The target is a MaoC family dehydratase from Cellvibrionales; the sequence may be a single domain of it.

Target sequence: MNEVAFDDLQILRSYVSEEFGDWSNEYEITQEMIDSFADLTTDKQWIHIDKERAKDGPFGTTIAHGFLVLSMMPAVRPPANFVVVGHKAVANFGSKGMRFLDPLPADSRIYARNRLQDVEQHRRGTLLTQEVAIHRVGSEKPTLLYQLQLLYLA

Starting binder, a 69-residue minibinder: GPDLEIKIYLSESLVEKMKKYLENEAKKLGVNAKVDVKPDEDADWDDMMFLNILQRLSKVSGKKIDLYN

Every structure and every effect on binding described here was computed by a structure prediction model that scored the interface; nothing was measured.

## Tyr21 and Leu54

The first design put leucine in place of Tyr21 and tyrosine in place of Leu54. Predicted affinity decreased sharply, so the starting binder remained the template. Tyr21, in the binder's first helix, had lain against the target's Trp46, Gly57 and Pro58, while Leu54, in the second helix, only grazed Trp46. With both mutations, the model could no longer place the binder with confidence. Leucine lacks the aromatic ring that tyrosine offered to Trp46 and Pro58, which may be part of the reason, but the two changes were not separated.

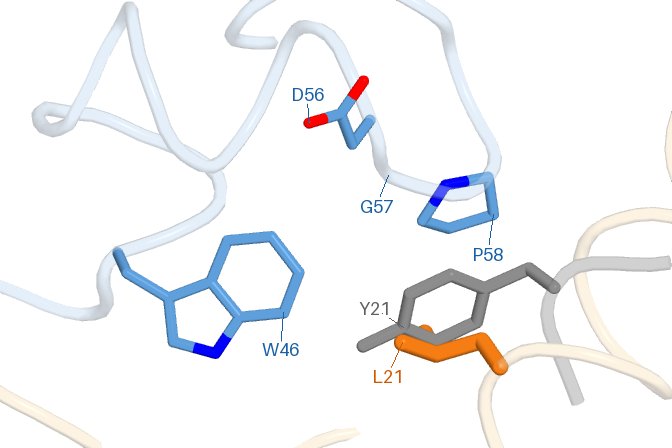
Leucine in place of Tyr21, with the target's Trp46, Asp56, Gly57 and Pro58; the old side chain is gray, the new one orange and the target's residues blue. Only one of the repeated predictions is pictured each time, with dashes for its possible hydrogen bonds; the description keeps to bonds found in a majority of the models.

## Leu14 and Asp47

Next came isoleucine in place of Leu14 and glutamate in place of Asp47. The pair is predicted to be tolerated, with affinity about level, and the template stayed as it was. Leu14, in the first helix, had rested on the target's Pro103; isoleucine kept that contact and added Phe59. At the start of the second helix, Asp47 had hydrogen-bonded to the target's His48 and touched Ile47. Glutamate kept the hydrogen bond but lost the contact with Ile47 and sat near the target's Asp43, a like charge. Both swaps preserved the character of the side chain, which probably explains the small effect.

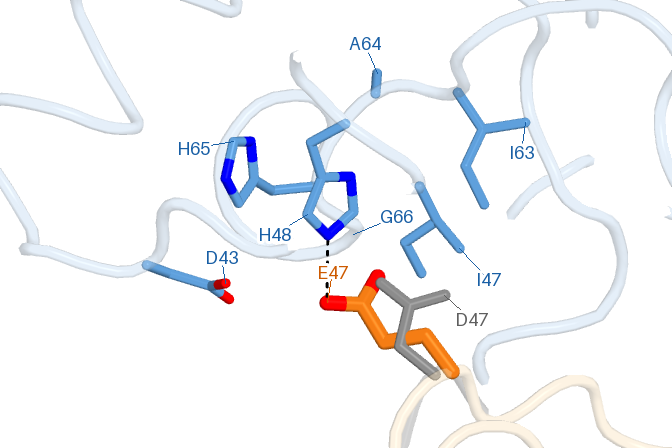
Glutamate in place of Asp47, with the target's Asp43, Ile47, His48, Ile63, Ala64, His65 and Gly66.

## Ala43 and Leu51

This design carried leucine in place of Ala43 and glutamate in place of Leu51. Together they are predicted to be very damaging, and the template did not change. Ala43 sits in the loop before the second helix, where its backbone hydrogen-bonded to the target's Lys141. Leu51, in that helix, made only slight contact with the target's Gln45. The new binder had no reliably predicted pose. Leucine's extra bulk in a tight loop is one plausible cause, and a charge in place of greasy Leu51 is another.

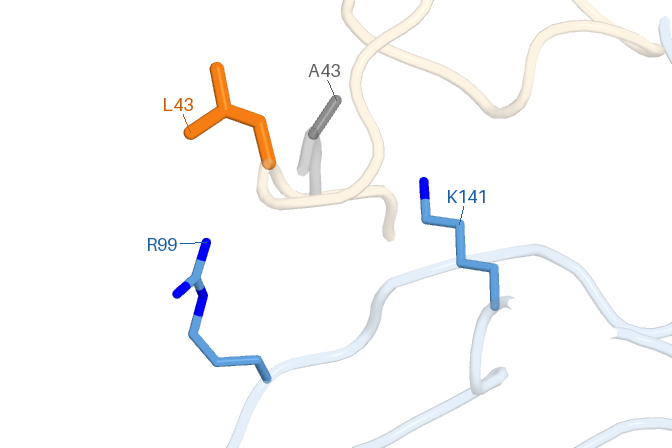
Leucine in place of Ala43, with the target's Arg99 and Lys141.

## Tyr21 and Glu41

Here glutamate replaced Tyr21 and arginine replaced Glu41. Predicted affinity again fell a long way, and the template was kept. Tyr21 had its contacts with the target's Trp46, Gly57 and Pro58; Glu41, in the loop, used its backbone to hydrogen-bond to the target's Lys141. Neither new residue could be placed confidently. A negative charge is a poor substitute for an aromatic ring against tryptophan and proline, though the arginine may have contributed as well.

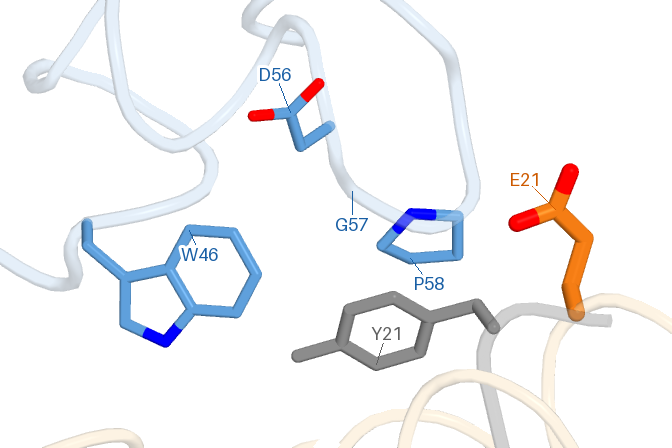
Glutamate in place of Tyr21, with the target's Trp46, Asp56, Gly57 and Pro58.

## Ala43 and Trp45

This design combined serine in place of Ala43 with phenylalanine in place of Trp45. The pair is expected to enhance affinity, and it became the new template. Ser43 kept the backbone hydrogen bond to the target's Lys141 and added one from its side chain. Trp45, also in the loop, had covered the target's Phe59, Asp102 and Pro103 and paired backbone to backbone with Phe100. Phe45 kept that pairing and its contacts with Phe59 and Pro103, but gave up Asp102. A smaller aromatic ring may simply fit better here; how much each mutation contributed is unknown.

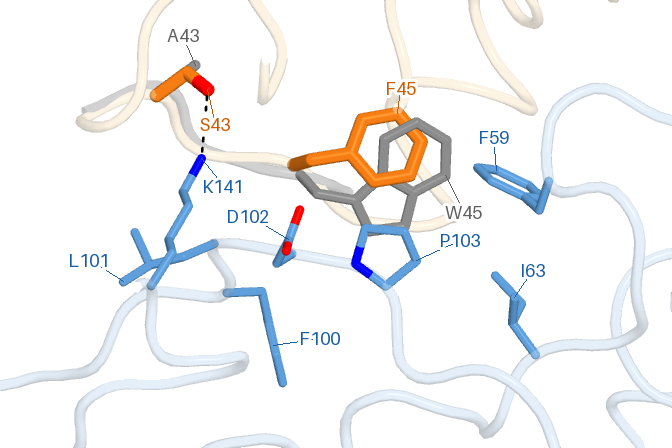
Phenylalanine in place of Trp45 and serine in place of Ala43, with the target's Phe59, Ile63, Phe100, Leu101, Asp102, Pro103 and Lys141.

## Asp40 and Glu41

With Ser43 and Phe45 now in the template, tyrosine replaced Asp40 and glycine replaced Glu41. Predicted affinity decreased by a large margin, and the template stood. Both loop residues had made only marginal contact with the target's Lys141, and the variant had no trustworthy pose. So little contact was at stake that it cannot explain the size of the drop. Glycine's flexibility may have loosened the loop, but that is a guess.

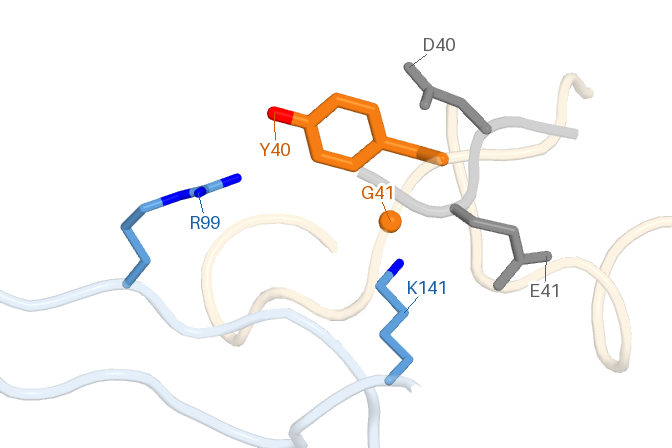
Tyrosine in place of Asp40 and glycine in place of Glu41, laid onto the earlier design's pose, with the target's Arg99 and Lys141.

## Met18 and Phe50

Alanine in place of Met18 was paired with tyrosine in place of Phe50. The combination is predicted to be severely damaging, so the template was retained. Met18, in the first helix, had covered the target's Pro58 and Phe59; Phe50, in the second, had lain against Trp46, Ile47 and Pro58. The model lost confidence in the pose. Alanine is too short to replace much of methionine's greasy surface, and tyrosine brings a polar hydroxyl to a largely nonpolar patch, so either could be at fault.

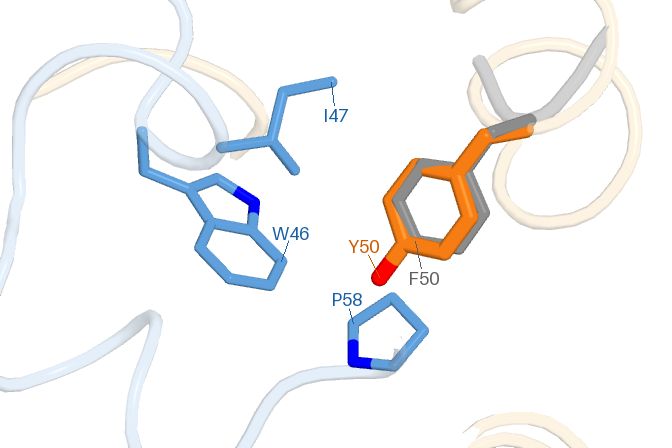
Tyrosine in place of Phe50, with the target's Trp46, Ile47 and Pro58.

## Glu41 and Leu54

In this design, serine replaced Glu41 and arginine replaced Leu54. Predicted affinity dropped steeply, and the template carried on unchanged. Glu41 had only brushed the target's Lys141, and Leu54 only the target's Trp46. No dependable pose came back for the variant. The contacts do not account for so large a loss, although a long, charged arginine is a drastic replacement for leucine.

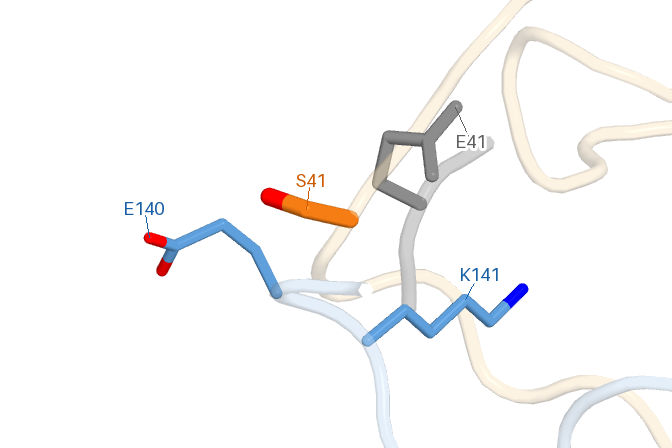
Serine in place of Glu41, with the target's Glu140 and Lys141.

## Ser43 and Asp44

Alanine in place of Ser43 was tested with threonine in place of Asp44. The two are predicted to be tolerated, leaving affinity nearly unchanged and the template as before. Ala43 kept the backbone hydrogen bond to the target's Lys141 but lost the one from the serine side chain. Asp44, in the same loop, had formed a salt bridge with the target's Arg99; threonine hydrogen-bonded to it instead. Phe45 also lost its contact with Pro103. A small polar group seems able to stand in for the charge beside Arg99.

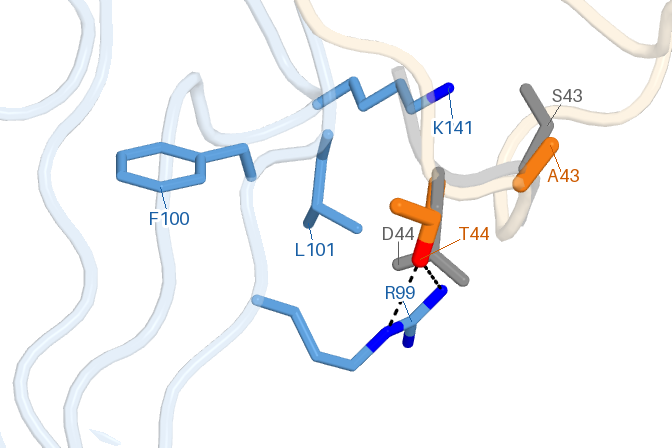
Alanine in place of Ser43 and threonine in place of Asp44, with the target's Arg99, Phe100, Leu101 and Lys141.

## Asp42 and Phe50

Lysine in place of Asp42 came with tyrosine in place of Phe50. Together they are expected to reduce affinity, and the template was not replaced. Position 42, in the loop, kept its backbone hydrogen bond to the target's Arg99, and Tyr50 still touched Trp46, Ile47 and Pro58. Elsewhere, Asp46 lost its contact with the target's Phe100, and Asp47 its contact with His48. Putting a positive lysine near Arg99 is a likely handicap, but tyrosine's hydroxyl may also have cost something.

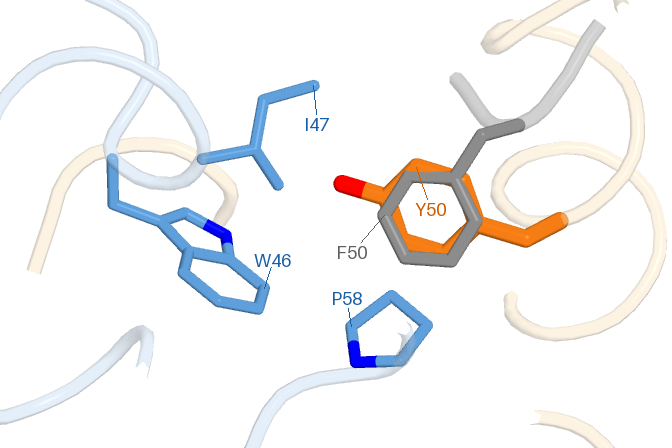
Tyrosine in place of Phe50, with the target's Trp46, Ile47 and Pro58.

## Asp42 and Phe50 again

This time glutamate replaced Asp42, again with tyrosine in place of Phe50. Predicted affinity decreased once more, and the template held. Glu42 preserved the backbone hydrogen bond to the target's Arg99. Tyr50 kept Ile47 and Pro58 but lost Trp46, while Phe45 gained contacts with Ile63 and Leu101. As the charge at position 42 was unchanged, tyrosine's polar hydroxyl in a greasy patch is the more natural suspect, though not a proven one.

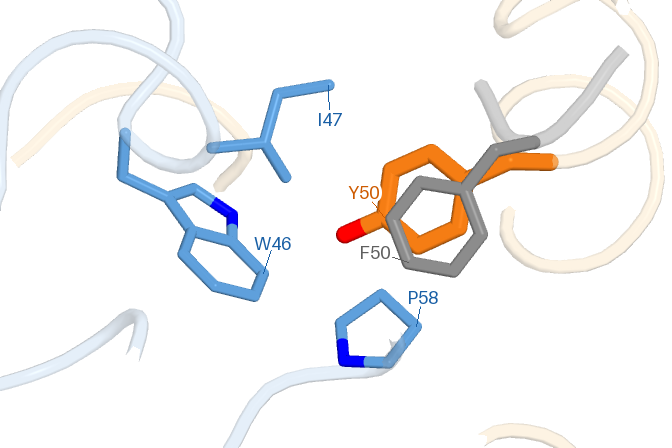
Tyrosine in place of Phe50, with the target's Trp46, Ile47 and Pro58.

## Asp42 and Ser43

Glutamate in place of Asp42 returned, now beside tyrosine in place of Ser43. The result is predicted to be highly damaging, and the template stayed put. Glu42 again kept its backbone hydrogen bond to the target's Arg99. Tyr43, however, lost both of serine's hydrogen bonds to Lys141 and only skimmed Phe100, Leu101 and Lys141. Tyrosine is probably too large for this spot.

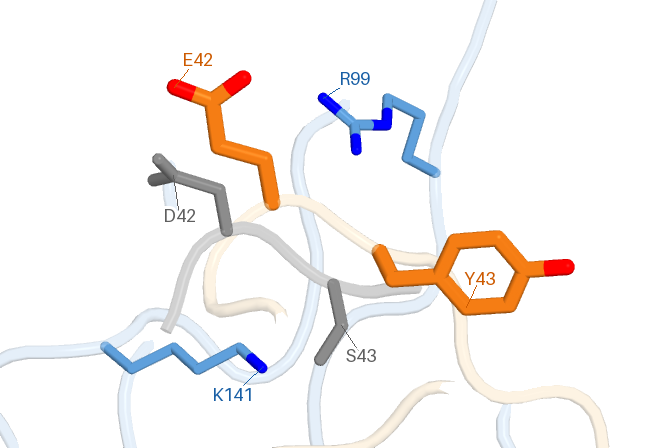
Tyrosine in place of Ser43 and glutamate in place of Asp42, with the target's Arg99 and Lys141.

## Tyr21 and Asp47

Phenylalanine in place of Tyr21 was joined by asparagine in place of Asp47. Predicted affinity fell heavily, and the template was kept. Tyr21 had its usual contacts with the target's Trp46, Gly57 and Pro58, and Asp47 hydrogen-bonded to His48. The variant could not be placed with confidence. Phenylalanine keeps the ring and loses only the hydroxyl, and asparagine loses only a charge, so the known contacts do not explain such a large effect.

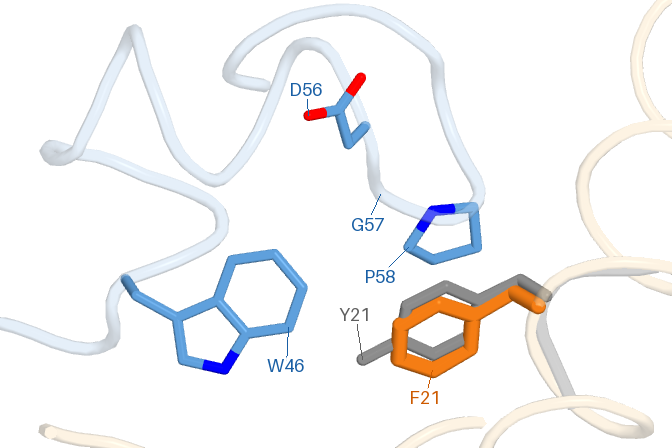
Phenylalanine in place of Tyr21, with the target's Trp46, Asp56, Gly57 and Pro58.

## Asp40 and Asp44

Phenylalanine in place of Asp40 was combined with arginine in place of Asp44. The pair is expected to reduce affinity, and the template did not move. Phe40 found no stable partner on the target. Arg44 replaced a salt bridge to the target's Arg99 with a second positive charge beside it, and backbone hydrogen bonds from Asp42 to Arg99 and from Ser43 to Lys141 disappeared. Repulsion between the two arginines is the likeliest reason.

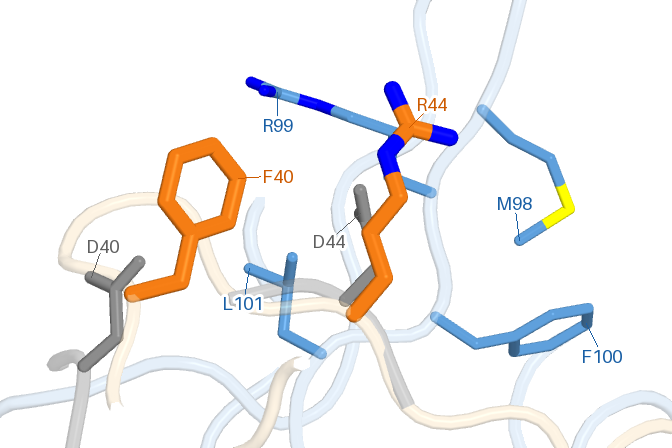
Arginine in place of Asp44 and phenylalanine in place of Asp40, with the target's Met98, Arg99, Phe100 and Leu101.

## Lys17 and Phe50

Tyrosine in place of Lys17 was tried with leucine in place of Phe50. These mutations are predicted to be roughly neutral together, and the template remained. Lys17, in the first helix, had made faint contact with the target's Pro58, Phe59 and Gly60; Tyr17 settled against Phe59 and Gly60. Leu50 gave up Trp46 and Ile47 but held Pro58 and reached Phe59. Both newcomers offer nonpolar surface, which may be why the rearranged contacts balanced out.

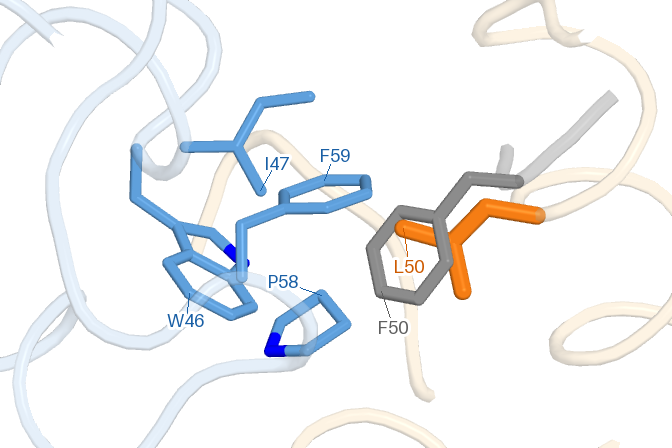
Leucine in place of Phe50, with the target's Trp46, Ile47, Pro58 and Phe59.

## Asp44 and Asp66

Serine replaced both Asp44 and Asp66. The double change is predicted to be advantageous, and it became the new template. Ser44 exchanged the salt bridge with the target's Arg99 for a hydrogen bond. Ser66, in the loop near the binder's end, kept the backbone hydrogen bond to Arg53, which does not depend on the side chain. Phe45 regained contact with Asp102, while Asp47 lost its contact with His48. Small polar serine evidently suits the model at both sites, but the contacts do not show where the gain came from.

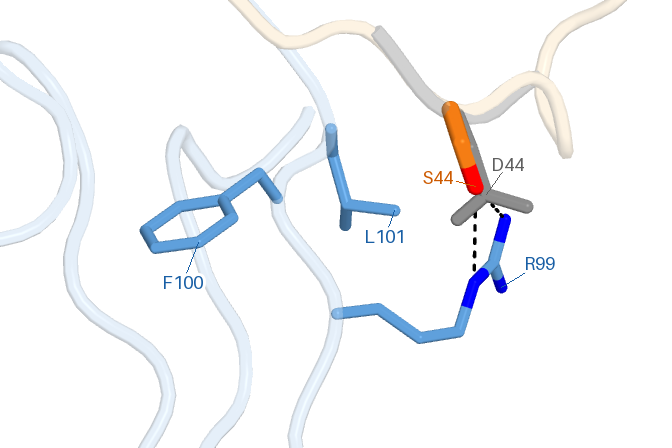
Serine in place of Asp44, with the target's Arg99, Phe100 and Leu101.

## Lys17 and Glu41

Building on those serines, proline replaced both Lys17 and Glu41. Predicted affinity increased, and this design took over as the template. Pro17 touched the target's Pro58 more lightly than lysine had, and Pro41 made the same slight contact with Lys141 as glutamate. Contacts therefore do not explain the gain. Proline stiffens a backbone, which might help the loop at position 41, though it usually disfavors the middle of a helix.

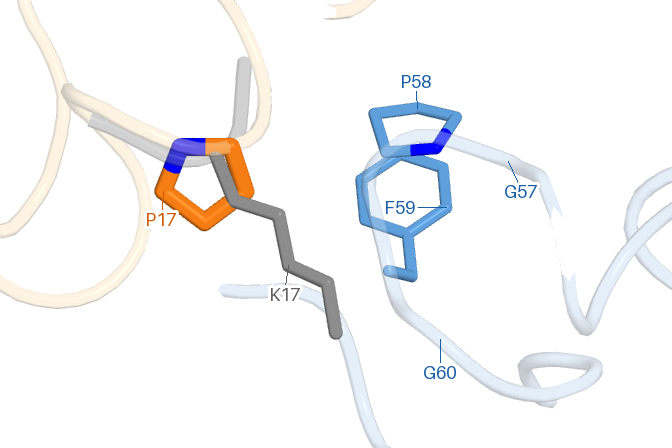
Proline in place of Lys17, with the target's Gly57, Pro58, Phe59 and Gly60.

## Ser44 and Phe45

Methionine in place of Ser44 was paired with leucine in place of Phe45. Together they are predicted to be strongly damaging, and the template was left alone. Met44 lost the hydrogen bond to the target's Arg99. Leu45 kept Phe59 but lost Ile63, Asp102 and Pro103, along with the backbone pairing to Phe100 and Leu101. Asp42's salt bridge with Arg99 went too. The loss of the aromatic ring at position 45 is a reasonable explanation, shared with the loss of a polar group at 44.

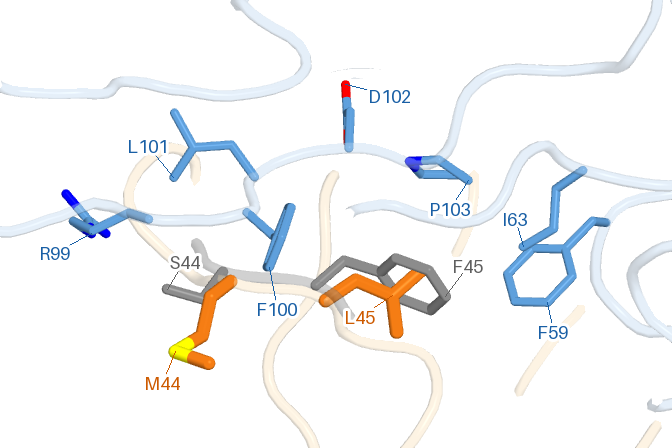
Leucine in place of Phe45 and methionine in place of Ser44, with the target's Phe59, Ile63, Arg99, Phe100, Leu101, Asp102 and Pro103.

## Leu14 and Pro41

Glutamate in place of Leu14 came with tyrosine in place of Pro41. Predicted affinity decreased greatly, and the template was unchanged. Glu14 still lay against the target's Pro103, and Tyr41 even gained a hydrogen bond to Glu140 and contact with Lys141. Yet Tyr21 lost Trp46, and Ser43 lost its side-chain hydrogen bond to Lys141. A charged group where leucine had met proline is a plausible cause, and the new contacts at 41 did not make up for it.

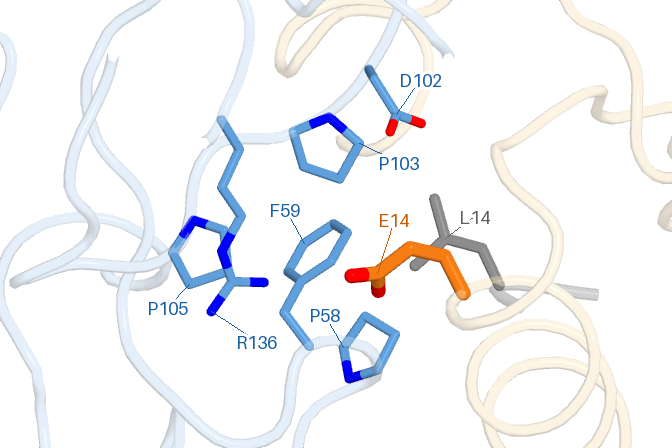
Glutamate in place of Leu14, with the target's Pro58, Phe59, Asp102, Pro103, Pro105 and Arg136.

## The best design

The best design overall was the one with proline at 17 and 41, serine at 43, 44 and 66, and phenylalanine at 45. Its predicted affinity is far above that of the starting binder.

Final sequence: GPDLEIKIYLSESLVEPMKKYLENEAKKLGVNAKVDVKPDPDSSFDDMMFLNILQRLSKVSGKKISLYN

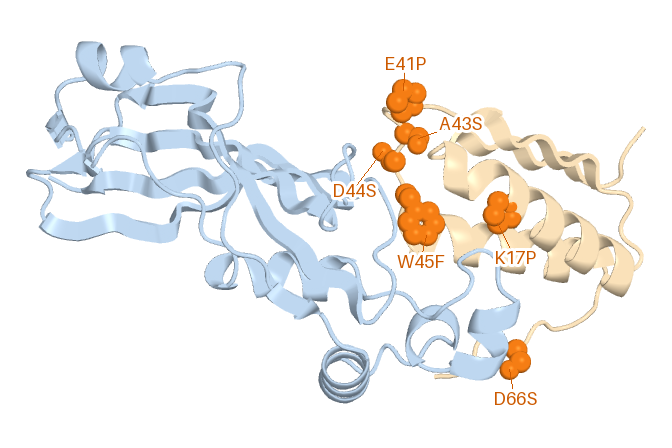
The whole final complex, with the target in pale blue, the binder in pale orange and the side chains that differ from the start as orange spheres.

## What this target wants from a binder

The predictions favor a greasy, partly aromatic face on the binder's two helices, set against the target's Trp46, Ile47, Pro58, Phe59 and Pro103. Position 21 is best left as tyrosine: leucine, glutamate and phenylalanine all came with large losses, though always beside another mutation. Position 14 accepts leucine or isoleucine, and glutamate there looks risky. Met18 appears worth keeping, since tyrosine at 50 fared worse with alanine at 18 than in its other pairings. Position 50 favors phenylalanine, may accept leucine, and did poorly as tyrosine in every combination tried.

The loop before the second helix calls for compact side chains. Position 43 favors serine or alanine, whose backbone can bond to Lys141, over leucine or tyrosine. Position 44, facing Arg99, suits aspartate, serine or threonine; arginine and methionine both accompanied losses. Position 45 wants an aromatic ring, with phenylalanine favored over tryptophan in the one pairing that compared them, and leucine doubtful. At 42, aspartate remains the safest choice, as lysine and glutamate were seen only in losing pairs.

Some lessons are less certain. Proline at 41 was part of a gain, whereas arginine, glycine, serine and tyrosine there were all part of large losses. Proline at 17 shared that gain, without contacts to explain it. Changes at 40, 51 and 54 appeared only in losing pairs, so the prudent course is to leave those positions alone, even though they scarcely touch the target.